The target is muconolactone delta-isomerase, a bacterial enzyme that helps break down aromatic compounds. Its site comprises an exposed strand edge, an adjoining loop and a helix.

Target sequence: MLFHVKMIVKLPVDMDPGKAFKLKADEKELAQGLMREGKWRRLWRIAGQYANYSVFDVASVQELHDTLMQLPLFPYMEIEVNPLCRHPSSIREDDSWSNLKKAGVRRPINPRHHNYKTRPEP

Starting minibinder, 66 residues: MELAETEERTRERGGITKATLIARFRDPRTGRIVMEPKLIFRAPADSSAAQEFVAAMRSLAARESQ

This is the structural model for those sequences.
Amino acid sequence: MLFHVKMIVKLPVDMDPGKAFKLKADEKELAQGLMREGKWRRLWRIAGQYANYSVFDVASVQELHDTLMQLPLFPYMEIEVNPLCRHPSSIREDDSWSNLKKAGVRRPINPRHHNYKTRPEP
Amino acid sequence: MELAETEERTRERGGITKATLIARFRDPRTGRIVMEPKLIFRAPADSSAAQEFVAAMRSLAARESQ
Repeated sequence: MLFHVKMIVKLPVDMDPGKAFKLKADEKELAQGLMREGKWRRLWRIAGQYANYSVFDVASVQELHDTLMQLPLFPYMEIEVNPLCRHPSSIREDDSWSNLKKAGVRRPINPRHHNYKTRPEP
Repeated sequence: MELAETEERTRERGGITKATLIARFRDPRTGRIVMEPKLIFRAPADSSAAQEFVAAMRSLAARESQ
């Protein structure tokens, strides 16, 4: 399933700089892992803001929820989510979710197919 | 920090449901709520998508109590 996600991050102005650095580094590491898995398909900085527009490709609303809550910066975020479907005018193969699509076509914009393990949550 | 509680709020306008899920995080040393991030989900008013989002929050809390 595809989701458009807007994340706005509001860190306390008096947060310890060392804590802020570690949170950002841990977030980057987790985000890059999800990008390599193909779950975090798109990420853009909103210019002039500590915020992003993203596209997630996950199996369910449950998986999206669990993934977002695992982000180190989640406690400081306001997140907006809209489900997406393929637009009938689309010509890009990667405007679809990956669960039923063939291998063999690669887009240089989106890294895919890497090994990332999330925490088990029964 | 630890997840202490969730609150769901819904609003419907023009056939679209806006579901706002508020997650409240507690500092385990003080017992105080220190952060309240929000997830805002928009879906058609008659859809299961908003219900799935609320269920996901509740399911997560139940799993964490094990």

Binder residues 38 to 42 pair as a strand with the backbone of target Met77, Ile79 and Val81. Binder Phe25, Met35 and Pro37 cover the target loop from Phe74 to Tyr76, while the binder's helix faces the target helix from Val61 to Met69. All structures and outcomes here come from computed predictions, not measurements. Each candidate is compared with the baseline, the best design so far.

Is predicted binding up, down or flat with phenylalanine 25 to alanine and proline 37 to leucine? Down. Both original residues rest on target Phe74 and Pro75, and the candidate cannot be placed reliably. Covering this nonpolar loop probably matters, though neither mutation is isolated.

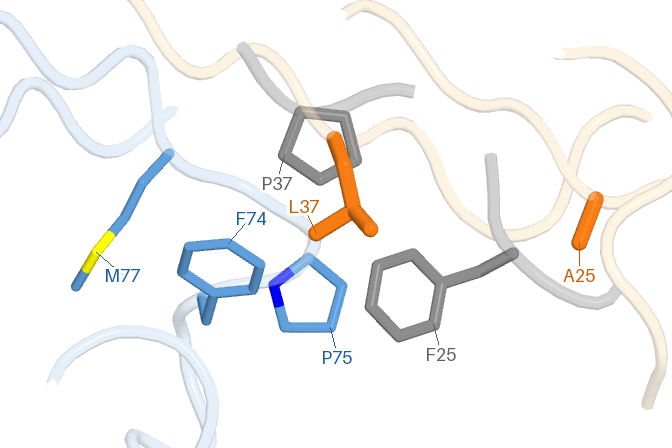
Phenylalanine 25 to alanine and proline 37 to leucine, with old side chains gray, new ones orange, and target Phe74, Pro75 and Met77 blue. These views use one predicted model apiece and draw its polar contacts as dashes; the text follows the consensus of the predictions, so the two can differ.

Is predicted binding gained or reduced with phenylalanine 53 to isoleucine? Gained. This helix position trades target Val61 for Pro83. Binder Phe41 leaves Pro83 for target Val61 and Leu64, and binder Leu39 reaches target His65, suggesting that the nonpolar side chains fit together better. This candidate becomes the baseline.

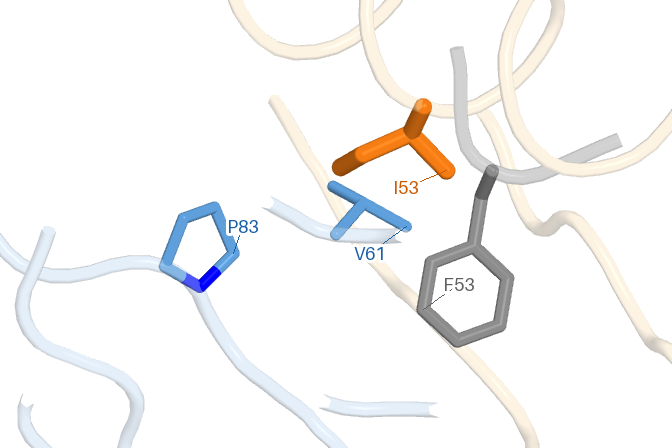
Phenylalanine 53 to isoleucine near target Val61 and Pro83, with the old binder overlaid on the new pose.

Does the candidate with proline 37 to leucine and isoleucine 53 to tyrosine gain or lose affinity? It is predicted to lose a great deal. Binder Pro37 covers target Phe74 and Pro75, and Ile53 meets target Pro83, but replacing both leaves no dependable pose. Either a looser loop or a bulky polar ring could be responsible.

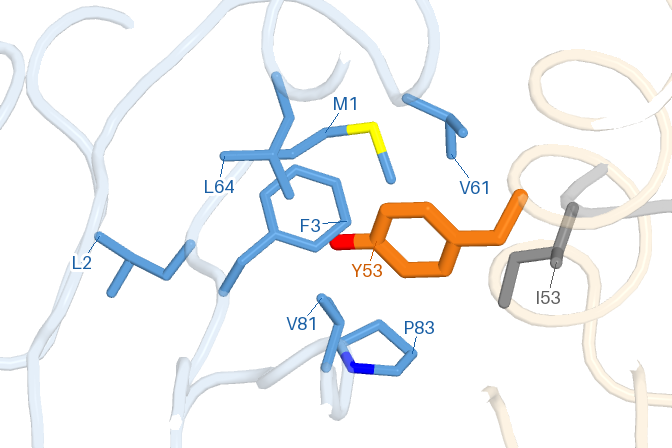
Isoleucine 53 to tyrosine, overlaid on the earlier pose, near target Phe3, Val61, Leu64 and Pro83.

Do isoleucine 53 to leucine and glutamate 64 to arginine enhance predicted affinity over the baseline? No, they diminish it. Position 53 shifts from target Pro83 to Val61, and binder Leu39 loses target Val81. Binder Arg64 removes a like charge near target Asp66 but finds no lasting partner. Poorer packing may outweigh that relief.

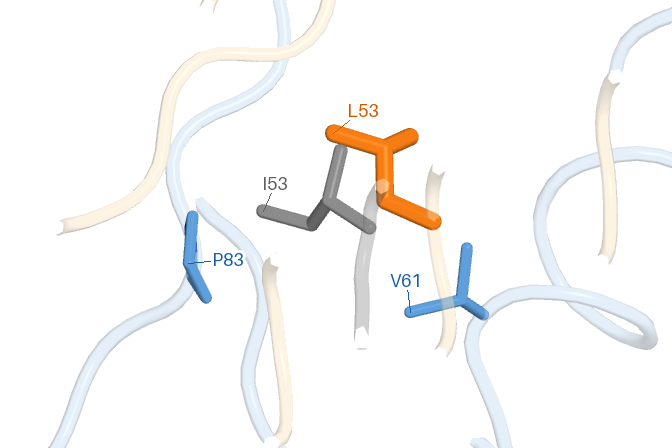
Isoleucine 53 to leucine beside target Val61 and Pro83.

How would you describe the impact of methionine 35 to alanine and leucine 60 to tryptophan on binding? Strongly positive, the prediction suggests. Ala35 keeps target Pro75 and Tyr76, while helix position 60 moves from target Gln62 and His65 to His65 and Met69. The broad indole plausibly covers that helix better, but other contacts shift too, and neither mutation can be credited alone. Both enter the baseline.

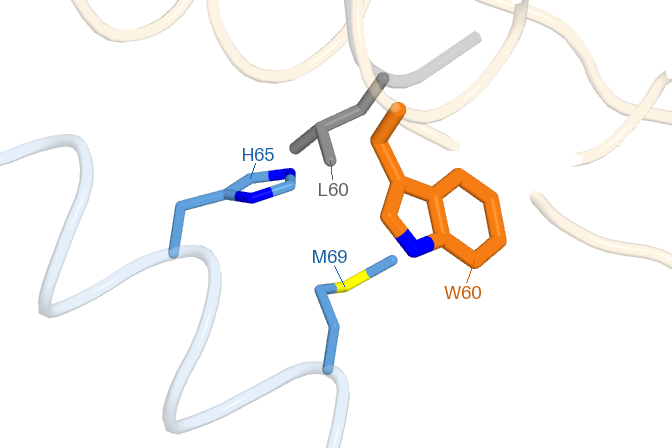
Leucine 60 to tryptophan near target His65 and Met69, with the old binder overlaid on the new pose.

Is modelled binding up, down or flat with phenylalanine 41 to asparagine and tryptophan 60 to valine? Far down. Binder Phe41 spans target Phe3, Val61, Val81 and Pro83, and Trp60 covers target His65 and Met69. No trustworthy complex emerges, probably because the smaller replacements cannot fill these largely nonpolar surfaces.

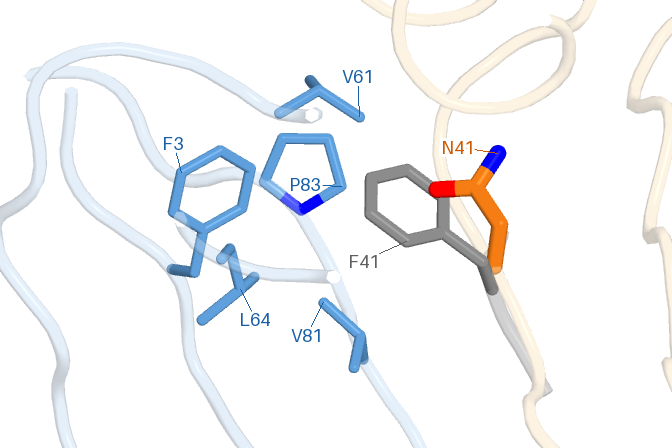
Phenylalanine 41 to asparagine, overlaid on the earlier pose, among target Phe3, Val61, Leu64, Val81 and Pro83.

Is computed binding gained or reduced with leucine 39 to serine? Greatly reduced. The strand's leucine lies against target Ile79, whereas serine only grazes Ile79 and Phe74. A small hydroxyl group seems poorly suited to this hydrophobic patch.

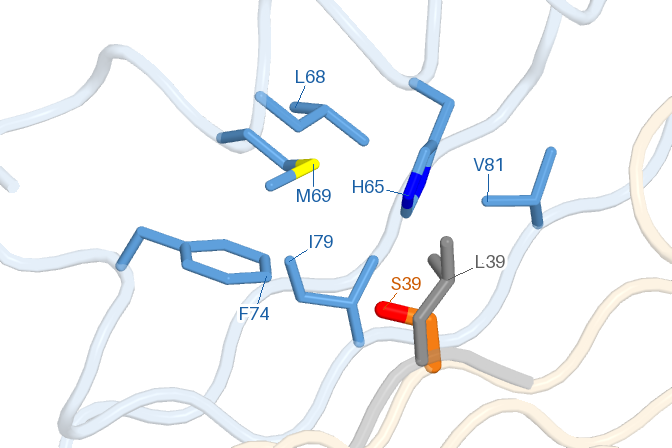
Leucine 39 to serine among target His65, Met69, Phe74 and Ile79.

Does the candidate with proline 37 to isoleucine and isoleucine 40 to tyrosine gain or lose affinity? It is expected to lose heavily. In the baseline, Pro37 meets target Phe74 and Pro75, while Ile40 touches target Glu80 and forms backbone hydrogen bonds with Ile79 and Val81. The candidate's placement is too uncertain to show which mutation does the damage.

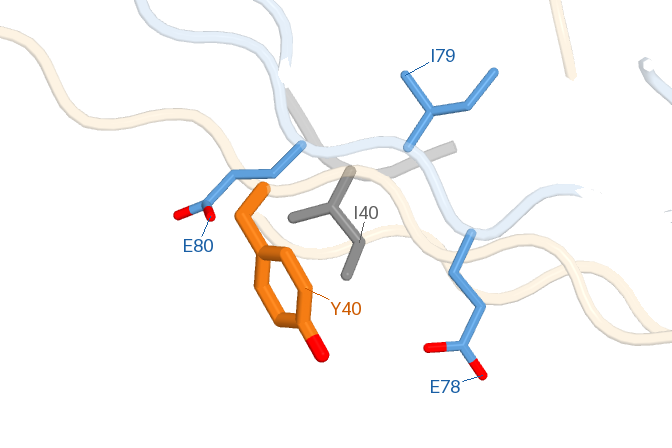
Isoleucine 40 to tyrosine beside target Glu78, Ile79 and Glu80.

Does alanine 43 to isoleucine enhance predicted affinity over the baseline? No, it diminishes it sharply. Either residue touches target Pro83 from the strand, but binder Phe41, Glu52 and Ile53 lose target Phe3, Val61 and His65, respectively. The added bulk may wedge the surfaces apart.

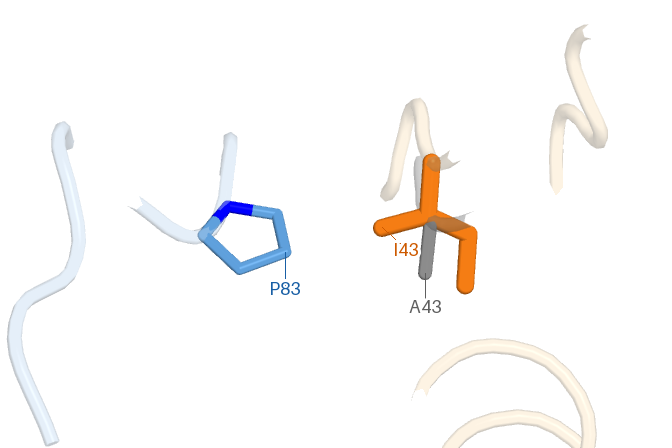
Alanine 43 to isoleucine against target Pro83.

How would you describe the impact of isoleucine 53 to phenylalanine and methionine 57 to phenylalanine on predicted binding? Positive. Position 53 keeps target Val61 and His65, and Phe57 makes a backbone hydrogen bond to His65, which methionine only brushes. Binder Leu39 gains target Met69 and Phe74, and Trp60 also reaches Phe74. Since isoleucine does better in the starting design, the preference at 53 may depend on its neighbours, or Phe57 may supply the gain. Both mutations join the baseline.

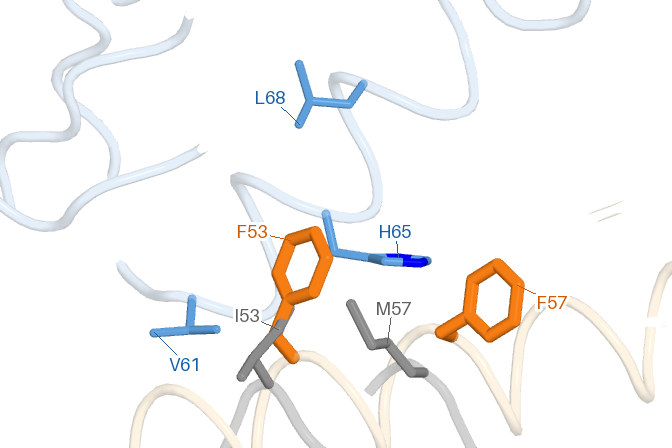
Isoleucine 53 to phenylalanine and methionine 57 to phenylalanine near target Val61, His65 and Leu68.

Is predicted binding up, down or flat with arginine 26 to lysine and arginine 63 to glutamate? Essentially flat. Strand position 26 holds no target residue either way, and helix position 63 gives up only a glancing contact with target Asp66. Both appear peripheral, and the baseline stays.

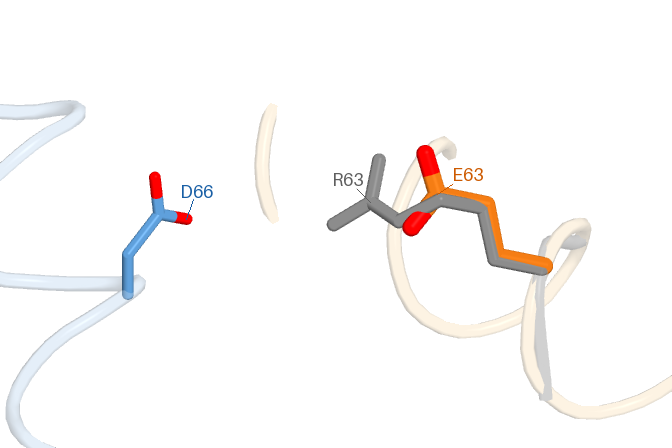
Arginine 63 to glutamate near target Asp66.

Is modelled binding gained or reduced with isoleucine 40 to asparagine? Greatly reduced. The backbone bonds to target Ile79 and Val81 and the packing against Glu80 all persist, so the contacts do not explain it. Isoleucine's stronger tendency to form a strand is one possibility.

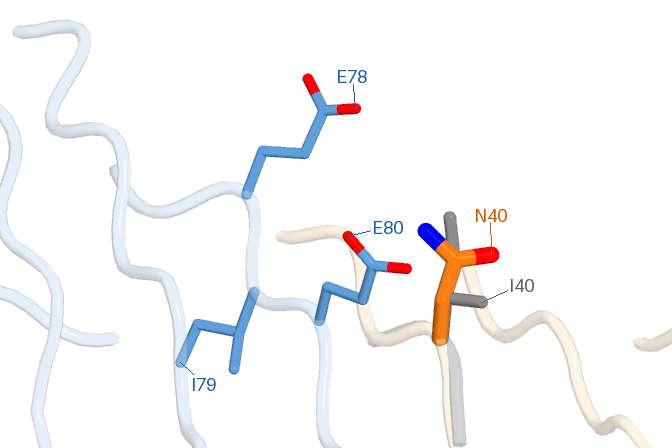
Isoleucine 40 to asparagine beside target Glu78, Ile79 and Glu80.

Does the candidate with alanine 35 to phenylalanine gain or lose affinity? It is predicted to lose affinity. This loop position still meets target Pro75 and Tyr76, but binder Phe25 loses Pro75, as though the new ring crowds it out.

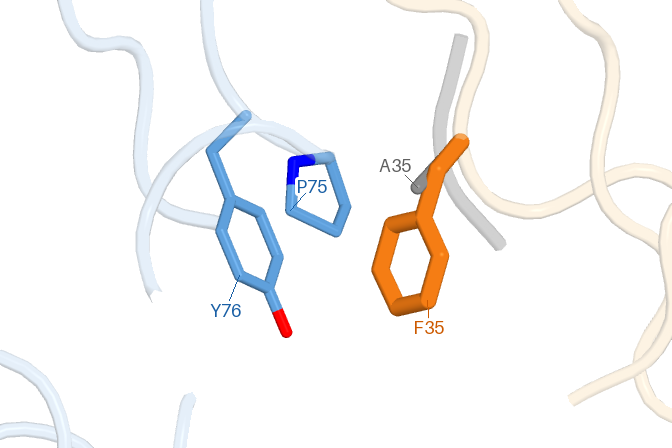
Alanine 35 to phenylalanine beside target Pro75 and Tyr76.

Do alanine 35 to isoleucine and arginine 63 to phenylalanine enhance computed affinity over the baseline? No, they diminish it. Ile35 keeps target Pro75 and Tyr76, and position 63 loses its faint touch on target Asp66. Binder Met1 and Phe25 both lose contacts with the target loop, again suggesting crowding at 35, although the two effects are not separated.

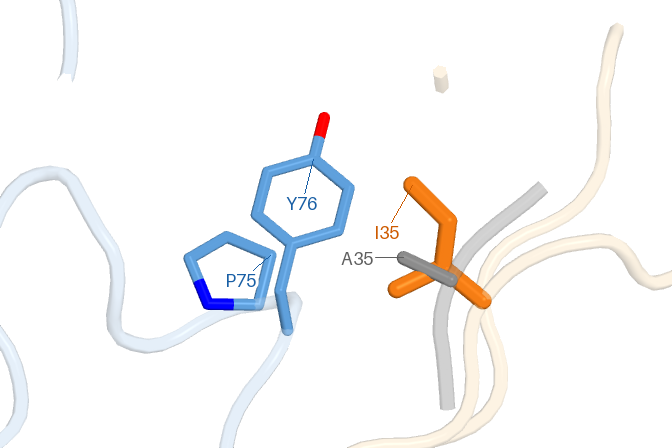
Alanine 35 to isoleucine beside target Pro75 and Tyr76.

How would you describe the impact of alanine 43 to leucine and phenylalanine 53 to valine on predicted binding? Negative. Position 43 moves from target Pro83 to Val61, while position 53 loses Val61 and keeps target His65. Binder Phe25 leaves the target loop, and new contacts, including a salt bridge from binder Arg32 to target Asp14, apparently fail to compensate.

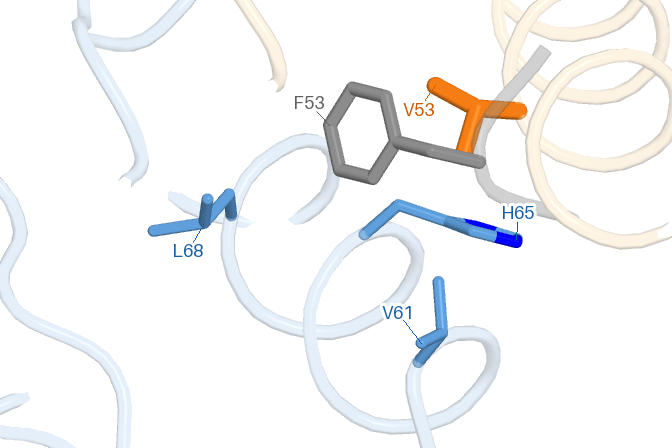
Phenylalanine 53 to valine near target Val61, His65 and Leu68.

Is expected binding up, down or flat with phenylalanine 57 to histidine and serine 59 to arginine? About flat. His57 touches and hydrogen bonds to target His65, replacing phenylalanine's backbone bond. Arg59 bonds to target Gln62, where serine has no regular partner. These polar bonds may only repay the cost of shedding water, and the baseline stays.

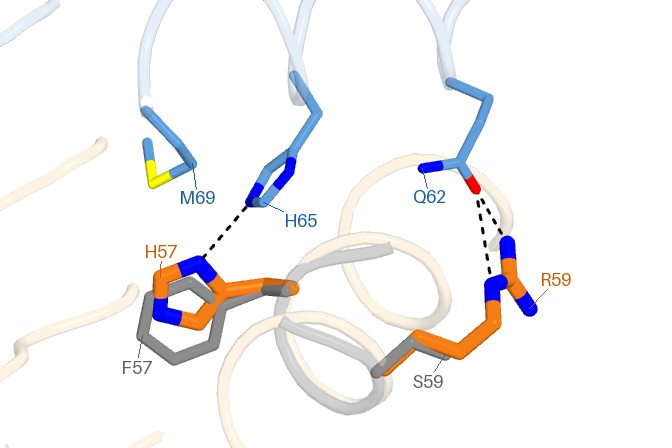
Phenylalanine 57 to histidine and serine 59 to arginine near target Gln62, His65 and Met69.

The best design carries methionine 35 to alanine, methionine 57 to phenylalanine and leucine 60 to tryptophan, with position 53 back at phenylalanine. It is predicted to bind far better than the start, with a confidently modelled interface.

Final sequence: MELAETEERTRERGGITKATLIARFRDPRTGRIVAEPKLIFRAPADSSAAQEFVAAFRSWAARESQ

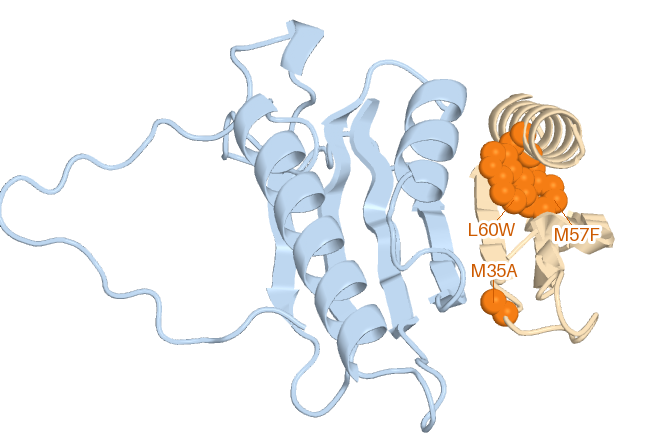
The final complex, with the target pale blue, the binder pale orange and side chains that differ from the start as orange spheres.

The predictions favor a binder strand paired with target Met77, Ile79 and Val81, carrying hydrophobic Leu39, strand-forming Ile40, probably a large nonpolar residue such as Phe41, and small Ala43. Binder Arg42 adds a salt bridge to target Glu80, though its value is untested. Over target Phe74 to Tyr76, they favor keeping binder Phe25 and Pro37 beside a small residue at 35. Against target Val61, His65 and Met69, they favor tryptophan at 60, phenylalanine or histidine at 57, and phenylalanine or isoleucine at 53, depending on the design. They weigh against small polar residues at 39 or 40 and bulk at 35 or 43, and, on the evidence of paired mutations only, against replacing binder Pro37 or Phe41.